User: The target is a DUF1573 domain-containing protein from the Bacteroidota/Chlorobiota group.

Target sequence: MKKSLLLLALALGVSVSTYAQKAPKKGKKEVKKEVAAAPAVQGPSFEWEATNFDFGKIEQGKPQSHVFNFKNNGSEPIVITNAQASCGCTTPEWTKEPIAPGKSGFIKATYNAGSVGAFNKTVTVTANVPNSPVILTIKGEVLTKPAAPLAEPAK

Starting minibinder: MEELRRRIRRNMASEETYEESVRILRRMAERRIALIAEGRGSESTKRYAMAALQTLGMPLPEEEIERYLEERLREYERLRREYEHHHQ

Predicted starting complex, target first:
């Protein structure tokens, strides 16, 4: 192809030639020959809305949930094979089917809020992306309810 | 006999979803191995191949995955040379 010859001449860097003005000689379908470069293959890719969430101050005994949404902004499906919480106090749920390019999926984390105090928990996501496992974090502080008046020793 | 398989299926929505996921992961790895063997791969290509293999093969040490990848690459290169020599 005359365009390829021109590019080679430019790579040598010496002669600029009017050969570049030749229209592409068509013996091949233009679609098949429109390879600009040999790019790296773009694979599955998470585009997370966020990977950390702070519940703030929450009530003891009332479970709280957060959904970590993502879009597959890659060129191949994402497959999630596991999501594991750092403790039994946190229950993960996630998209169980492959997530096609351009589609969205989720990881939901539910914290049971059983223990008073500050918490910092993770969900470890195993998927077919280069930076797997992906770590999602939830945090906050569980407060005791304002108690009903303590039973006084009435007697 | 089927307890391990039943556990894996429970993590997936269905056996059909599990089989589809395995096919996706195998194809992802094989495509990249072929690209690398043809001299068309990049460091990114290798990372994606390793990611697919790790997801298929459970959590194996990275160096074992890398050794498997190297063995597969040598095999593809050998087969390519035999094919090219035969069809010269």
């Amino acid at each position: 192809m005359k365009k390829s010859l021109l590019l080679l001449a430019l790579a040598l860097g010496v002669s600029v030639s009017t050969y570049a003005q030749k229209a592409p000689k068509k013996g091949k379908k233009e679609v098949k020959k429109e390879v600009a470069a040999a790019p790296a293959v773009q694979g599955p890719s998470f585009e997370w809305e966020a990977t950390n969430f702070d519940f703030g101050k929450i009530e003891q005994g009332k479970p709280q949930s957060h959904v970590f949404n993502f879009k597959n902004n890659g060129s191949e499906p994402i497959v999630i094979t596991n999501a594991q919480a750092s403790c039994g106090c946190t229950t993960p749920e996630w998209t169980k089917e492959p997530i096609a390019p351009g589609k969205s999926g989720f990881i939901k984390a539910t914290y049971n809020a059983g223990s008073v105090g500050a918490f910092n928990k993770t969900v470890t996501v195993t998927a077919n992306v280069p930076n797997s496992p992906v770590i999602l974090t939830i945090k906050g502080e569980v407060l005791t309810k304002p108690a009903a008046p303590l039973a006084e020793p009435a007697k | 006999m089927e307890e391990l398989r039943r556990r894996i299926r429970r993590n997936m929505a269905s056996e059909e979803t599990y089989e589809e996921s395995v096919r996706i992961l195998r194809r992802m790895a094989e495509r990249r191995i072929a690209l690398i063997a043809e001299g068309r791969g990049s460091e990114s290509t290798k990372r994606y191949a390793m990611a697919a293999l790790q997801t298929l093969g459970m959590p194996l040490p990275e160096e074992e995955i890398e050794r498997y990848l190297e063995e597969r690459l040598r095999e593809y290169e050998r087969l390519r040379r035999e094919y090219e020599h035969h069809h010269q």

All structures and binding effects here are computed predictions, with none measured in a laboratory.

Are A49L and Y76L together likely to harm binding?

Reply: No, they are likely beneficial, and this design becomes the parent. Neither position, in helices 3 and 4, holds a steady target contact before or after. The binder shifts, and its T55 loses contact with target T81 and hydrogen bonds to the target backbone at A127 and N128. The contacts don't explain the gain.

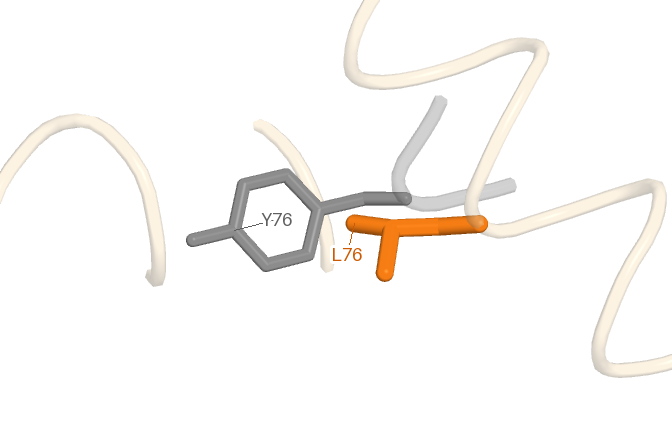
Y76L, with no target residue near enough to draw; close-ups show old side chains in gray, new ones in orange and target residues in blue. Dashes in these pictures mark polar contacts in a single prediction; the text follows the consensus of the predictions, so the two can differ.

User: Would the R31Y, T55H design be expected to bind less well than the parent?

Reply: Yes, far less well. In the parent, R31 in helix 2 forms a salt bridge with target E76, and T55 in helix 3 rests against target N128. The new design cannot be placed reliably, perhaps because tyrosine removes the charge pairing or histidine crowds its site.

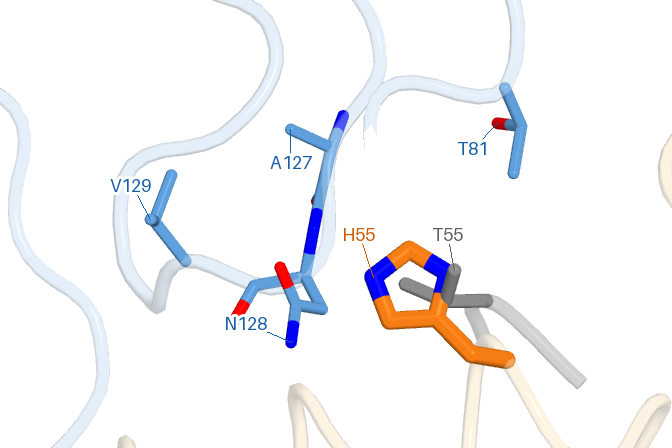
T55H on the parent's pose, with target T81, A127, N128 and V129.

User: Do M28R and Y48T improve predicted binding?

Reply: No, they are predicted to make it much worse. Binder M28 lies against target P44 and N128, while binder Y48 covers target G43, P44 and P130 and hydrogen-bonds to the Q42 backbone. No dependable binding mode remains. This proline-rich surface probably suits methionine and an aromatic ring better than a charge and a short side chain.

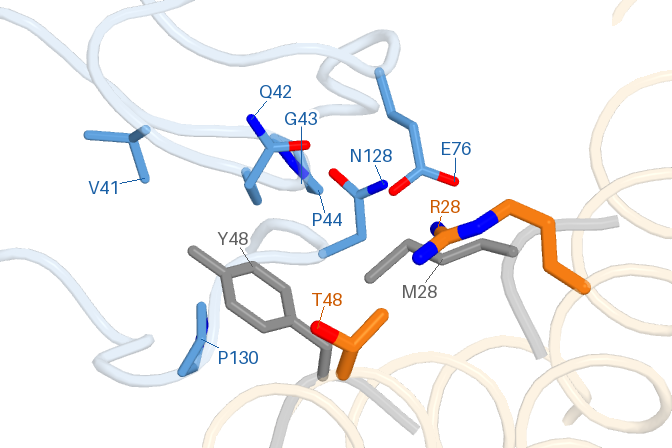
Y48T and M28R on the parent's pose, near target G43, P44, N128 and P130.

User: Are L25E and A51Q likely to be harmful?

Reply: Yes, likely very harmful. The parent's L25, in helix 2, touches target V79 and N128, and its A51, in helix 3, meets target V129. With both mutated, the binder's position becomes uncertain. Burying a carboxylate or a longer polar group beside these valines may be costly.

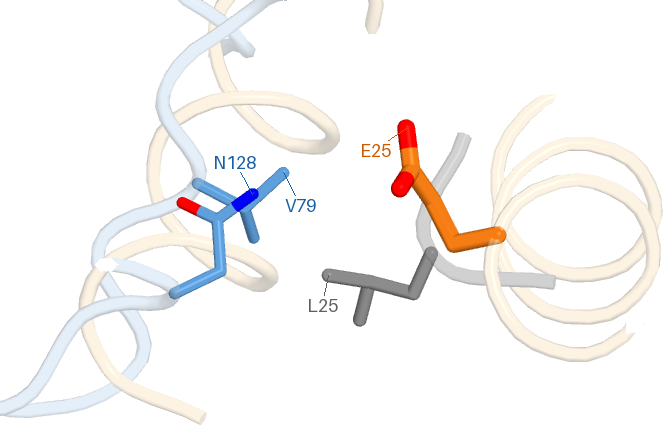
L25E on the parent's pose, with target V79 and N128.

User: Would N11S with R31N be predicted to bind less well than the parent?

Reply: Yes, less well. In helix 1, binder N11 hydrogen-bonds to target N82 and the T81 backbone and leans on W94. Serine keeps the backbone bond and sits against T81, but gives up the other partners. Binder N31 only grazes target E76, and as the pose shifts, binder M12 leaves target T81. Losing the salt bridge or the asparagine's reach could explain the decline.

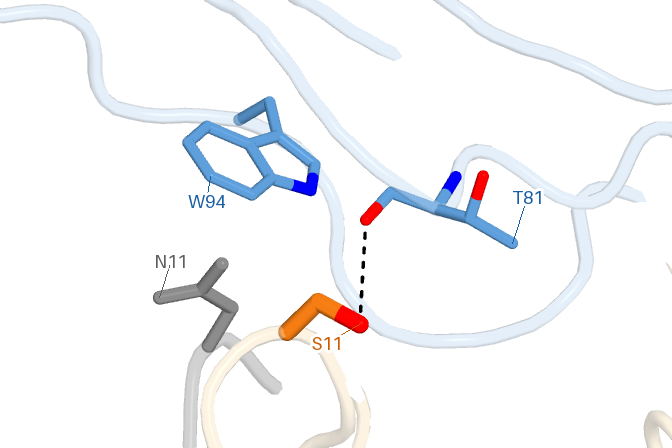
N11S on the new pose, with target T81 and W94.

User: Does pairing N11T with S21F improve modelled binding?

Reply: No, modelled binding is far worse. The parent uses N11 to reach target T81, N82 and W94, and S21 in helix 2 to meet target V79. No trustworthy complex emerges for this design. A rigid phenyl ring may not fit beside the valine, or threonine may disrupt the hydrogen bonding.

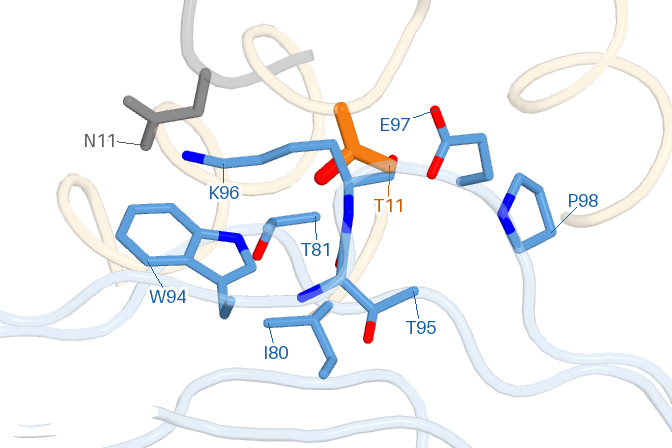
N11T on the parent's pose, near target T81, W94 and K96.

User: Are S21D and Y48E likely to hurt binding?

Reply: Yes, likely by a large margin. Judging from the parent, since this design has no reliable placement, aspartate would face the nonpolar target V79, and glutamate would replace the ring over target G43, P44 and P130. Those partners offer no positive charge to repay stripping water from a carboxylate.

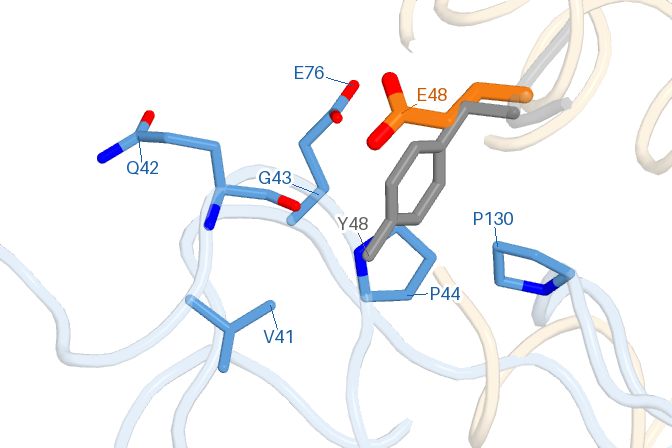
Y48E on the parent's pose, near target Q42, G43, P44 and P130.

User: Would the S21A, A29V design be expected to bind less well than the parent?

Reply: No, it is expected to bind better, and it becomes the parent. Binder A21 keeps serine's contact with target V79, while binder position 29 still has no lasting partner. The pose adjusts: binder A13 gains a backbone-to-backbone hydrogen bond with target K96 and contact with E97, binder Y48 bonds to the target P44 backbone, and binder L25 leaves target V79. Removing a hydroxyl beside valine may help, though either mutation could be responsible.

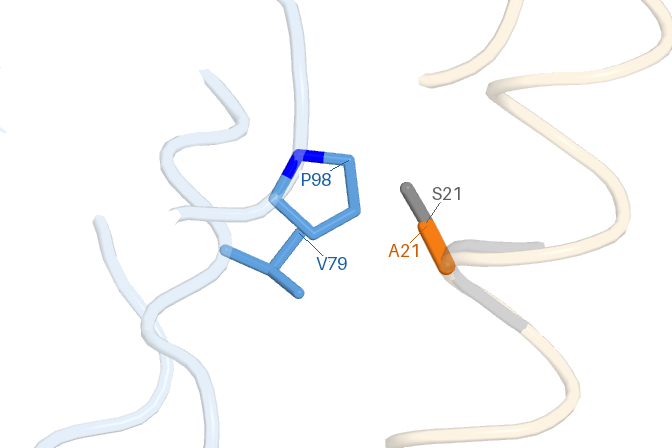
S21A, with target V79 and P98.

User: Do A13G and K46Y improve predicted binding?

Reply: No, the prediction is much worse. A13, in the loop after the binder's first helix, touches target K96 and E97, and glycine loses both along with the backbone bond. Binder position 46 has no steady contact either way. In the shifted pose, binder Y48 loses its bond to target P44, while binder L25 regains target V79. Glycine's flexibility may loosen a loop that this parent relies on.

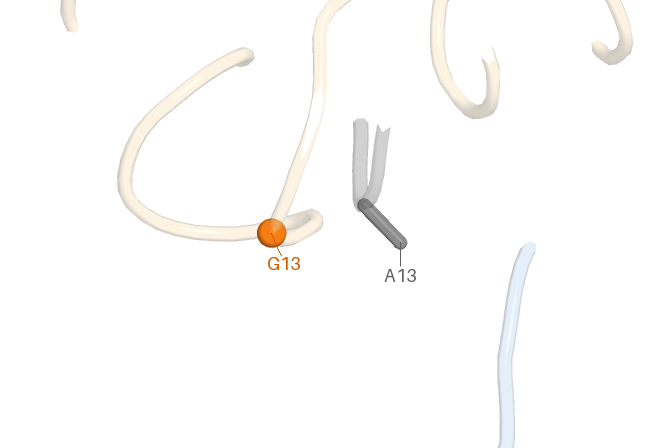
A13G on the new pose, with no target residue close enough to draw.

User: Is K46Y with G57Q likely to be harmful?

Reply: No, likely neutral, so the parent stays. Neither helix 3 position engages the target consistently, before or after. A shift brings binder I24 against target V79 and binder A51 against target P130, but breaks binder A13's bond to target K96. Tolerance of K46Y here points toward A13G as the trouble in the previous design.

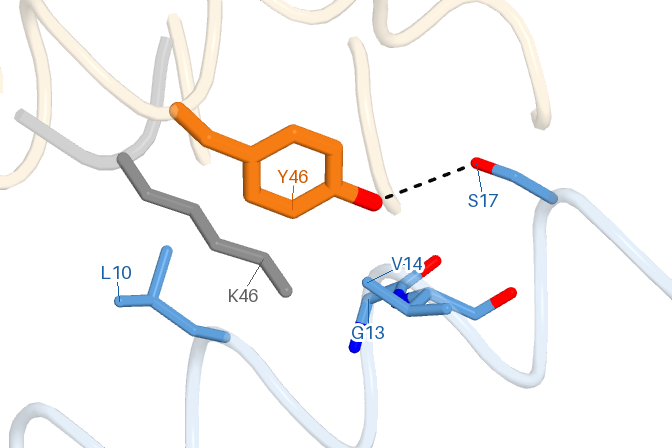
K46Y on the new pose, with target L10, G13, V14 and S17.

User: Would M28H with Y48S be predicted to bind less well than the parent?

Reply: Yes, far less well. The parent's M28 and Y48 together cover target Q42, G43, P44, N128 and P130. Histidine and serine keep none of these contacts, and the binder adopts a different pose. The smaller or more polar replacements seem unable to anchor it around target P44.

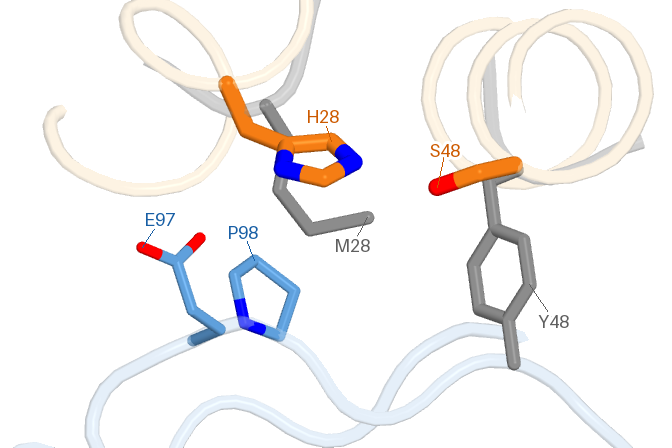
Y48S and M28H on the new pose, with target E97 and P98.

User: Do I8H and M28N improve modelled binding?

Reply: No, modelled binding falls sharply. Binder I8 in helix 1 rests on target T81, and binder M28 on target P44 and N128. Making both polar leaves no convincing arrangement, plausibly through lost hydrophobic packing. M28 has changed only alongside other mutations, so its own share is uncertain.

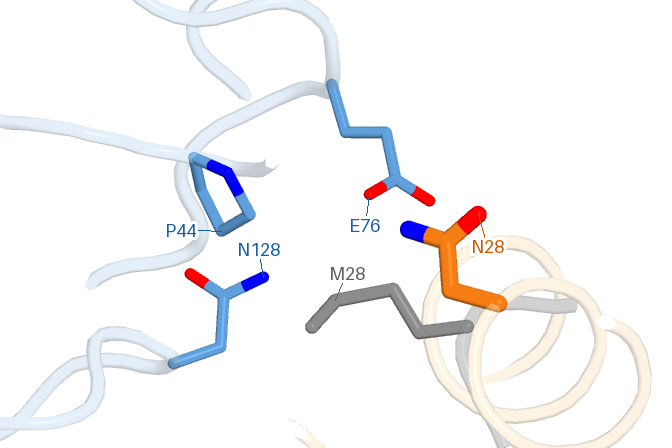
M28N on the parent's pose, with target P44, E76 and N128.

User: Are G57Q and P59L likely to harm binding?

Reply: No, they are likely beneficial, and both carry forward into a new parent. Neither original helix 3 residue has a steady partner, whereas L59 meets target T81 and Q57 brushes target L5. The binder resettles, with its I36 and L49 against L12 in the target's N-terminal helix and its A51 against target P130. Binder A13 loses its bond to target K96 and its packing with E97, and binder M28 leaves target N128. The added nonpolar contact may outweigh these losses, and replacing glycine and proline may also steady the helix.

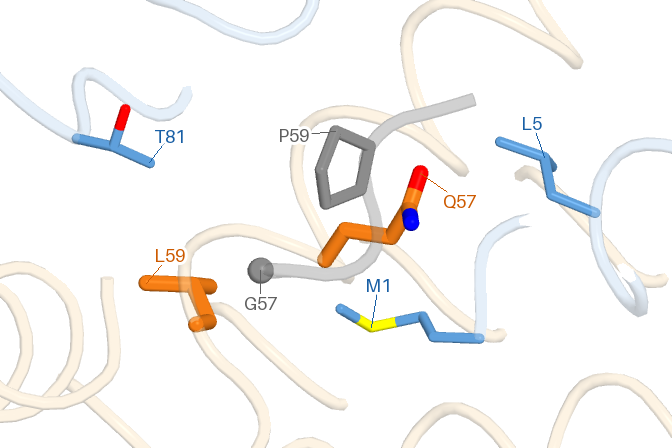
G57Q and P59L on the new pose, with target M1, L5 and T81.

User: Would the R40G, R47G design be expected to bind less well than the parent?

Reply: No, about as well, and the parent is kept. Binder loop position 40 has no regular target contact in either form. In helix 3, R47 lies against target P130, which glycine hardly reaches, while binder A51 picks up target N128. Neither arginine appears essential.

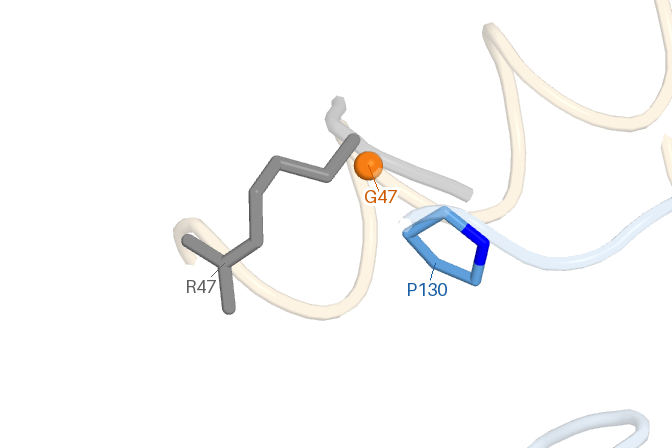
R47G, with target P130.

User: Do A21I and R80M improve predicted binding?

Reply: No, they are predicted to be roughly neutral and are not adopted. Binder I21 keeps target V79 and adds P98, so the site seems to have room for a larger aliphatic group. In helix 4, R80M trades a hydrogen bond to the target A11 backbone for contact with target Y19.

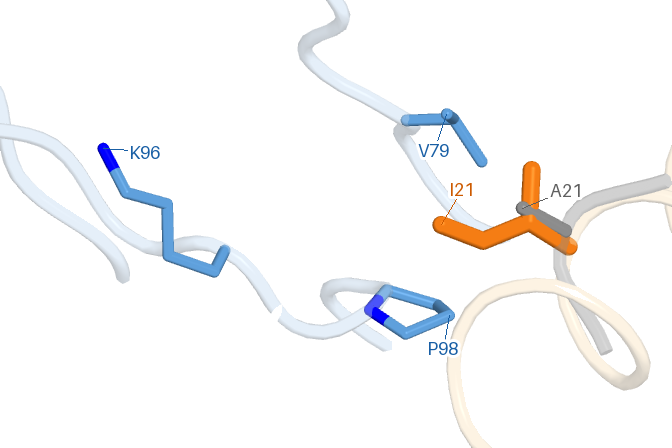
A21I, with target V79, K96 and P98.

User: Are I24A and L59N likely to be harmful?

Reply: Yes, likely very harmful. Binder I24 in helix 2 spans target P77 and P98, whereas alanine only skims P77. Binder N59 loses leucine's contact with target T81, and binder A51 leaves target P130. Binder A21, L25 and M28 gain target P98, V79 and E76 respectively, but this apparently cannot replace the lost hydrophobic bulk.

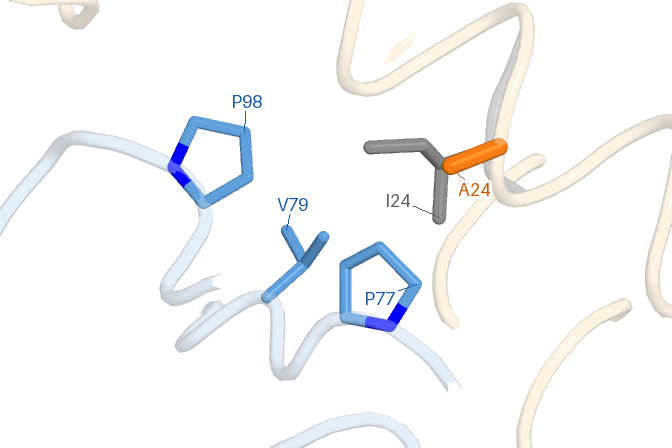
I24A, with target P77, V79 and P98.

User: Would A13G with I24L be predicted to bind less well than the parent?

Reply: No, about as well, leaving the parent unchanged. Binder L24 reaches target P77 and P98 just as isoleucine does. Binder M28 moves from target P44 to E76 and P77, and binder R72 leaves target L8. In this parent A13 only grazes target K96 and E97, which may be why glycine, with no steady contact, is now tolerated.

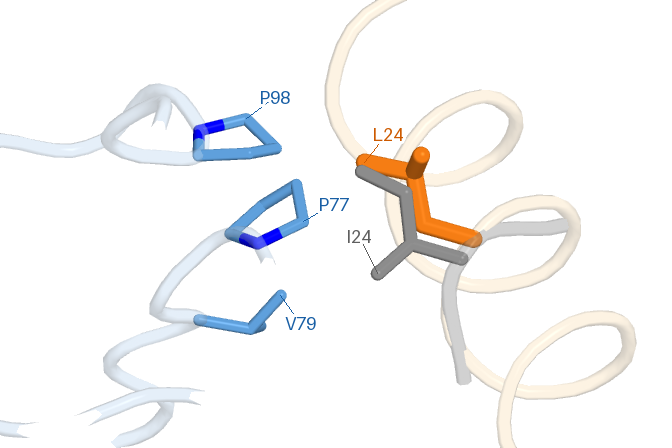
I24L, with target P77, V79 and P98.

User: Do L73R and L76K improve modelled binding?

Reply: No, the modelled effect is roughly neutral, and neither is kept. In the parent's helix 4, L73 touches target L8, and L76 touches target A11 and L12. R73 meets target L12 instead, and K76 disengages. Binder I36 and L49 also lose target L12, and binder E66 loses its hydrogen bond to target S4. New contacts from binder L69 to target L8 and binder A13 to target E97 may compensate.

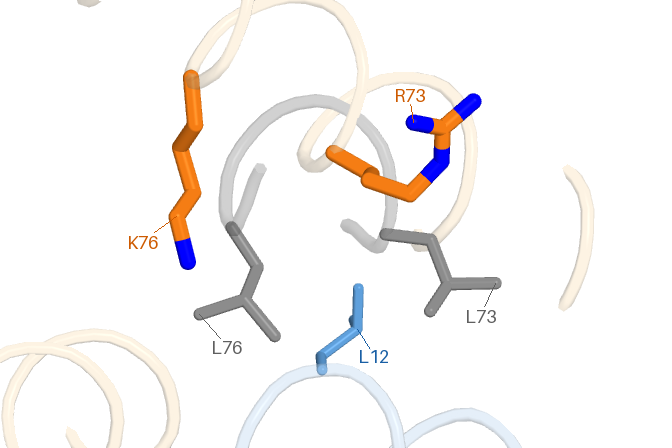
L73R and L76K on the new pose, with target L12.

User: Which design is best overall, and what does this target want from a binder?

Reply: The best carries S21A, A29V, A49L, G57Q, P59L and Y76L. It is predicted to bind far better than the start, with a confidently modelled interface.

Its sequence: MEELRRRIRRNMASEETYEEAVRILRRMVERRIALIAEGRGSESTKRYLMAALQTLQMLLPEEEIERYLEERLRELERLRREYEHHHQ

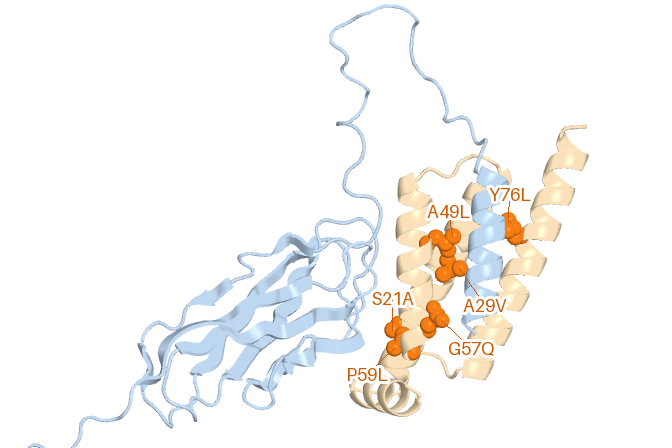
The whole final complex, with the target pale blue, the binder pale orange and side chains that differ from the start as orange spheres.

The predictions favor a mostly nonpolar face on binder helices 2 and 3, set against the target's proline- and valine-rich loops. Because mutations come in pairs, preferences at single positions are inferences. They point to tyrosine at binder position 48 over target G43, P44 and P130, methionine at 28 beside target P44, and isoleucine or leucine at 24 across target P77 and P98. Alanine or isoleucine suits position 21 against target V79. Binder L25 by target N128, A51 by target V129, and I8 and L59 by target T81 complete the face.

Target E76 appears to want a positive partner, supplied by binder R31 in earlier parents and R32 in the best design. Binder leucines also line the target's N-terminal helix, though positions 73 and 76 accept positive charges with little predicted change.

The predictions argue against charged or small polar replacements at binder positions 28 and 48, acidic residues facing target V79, and shrinking position 24 while making 59 polar.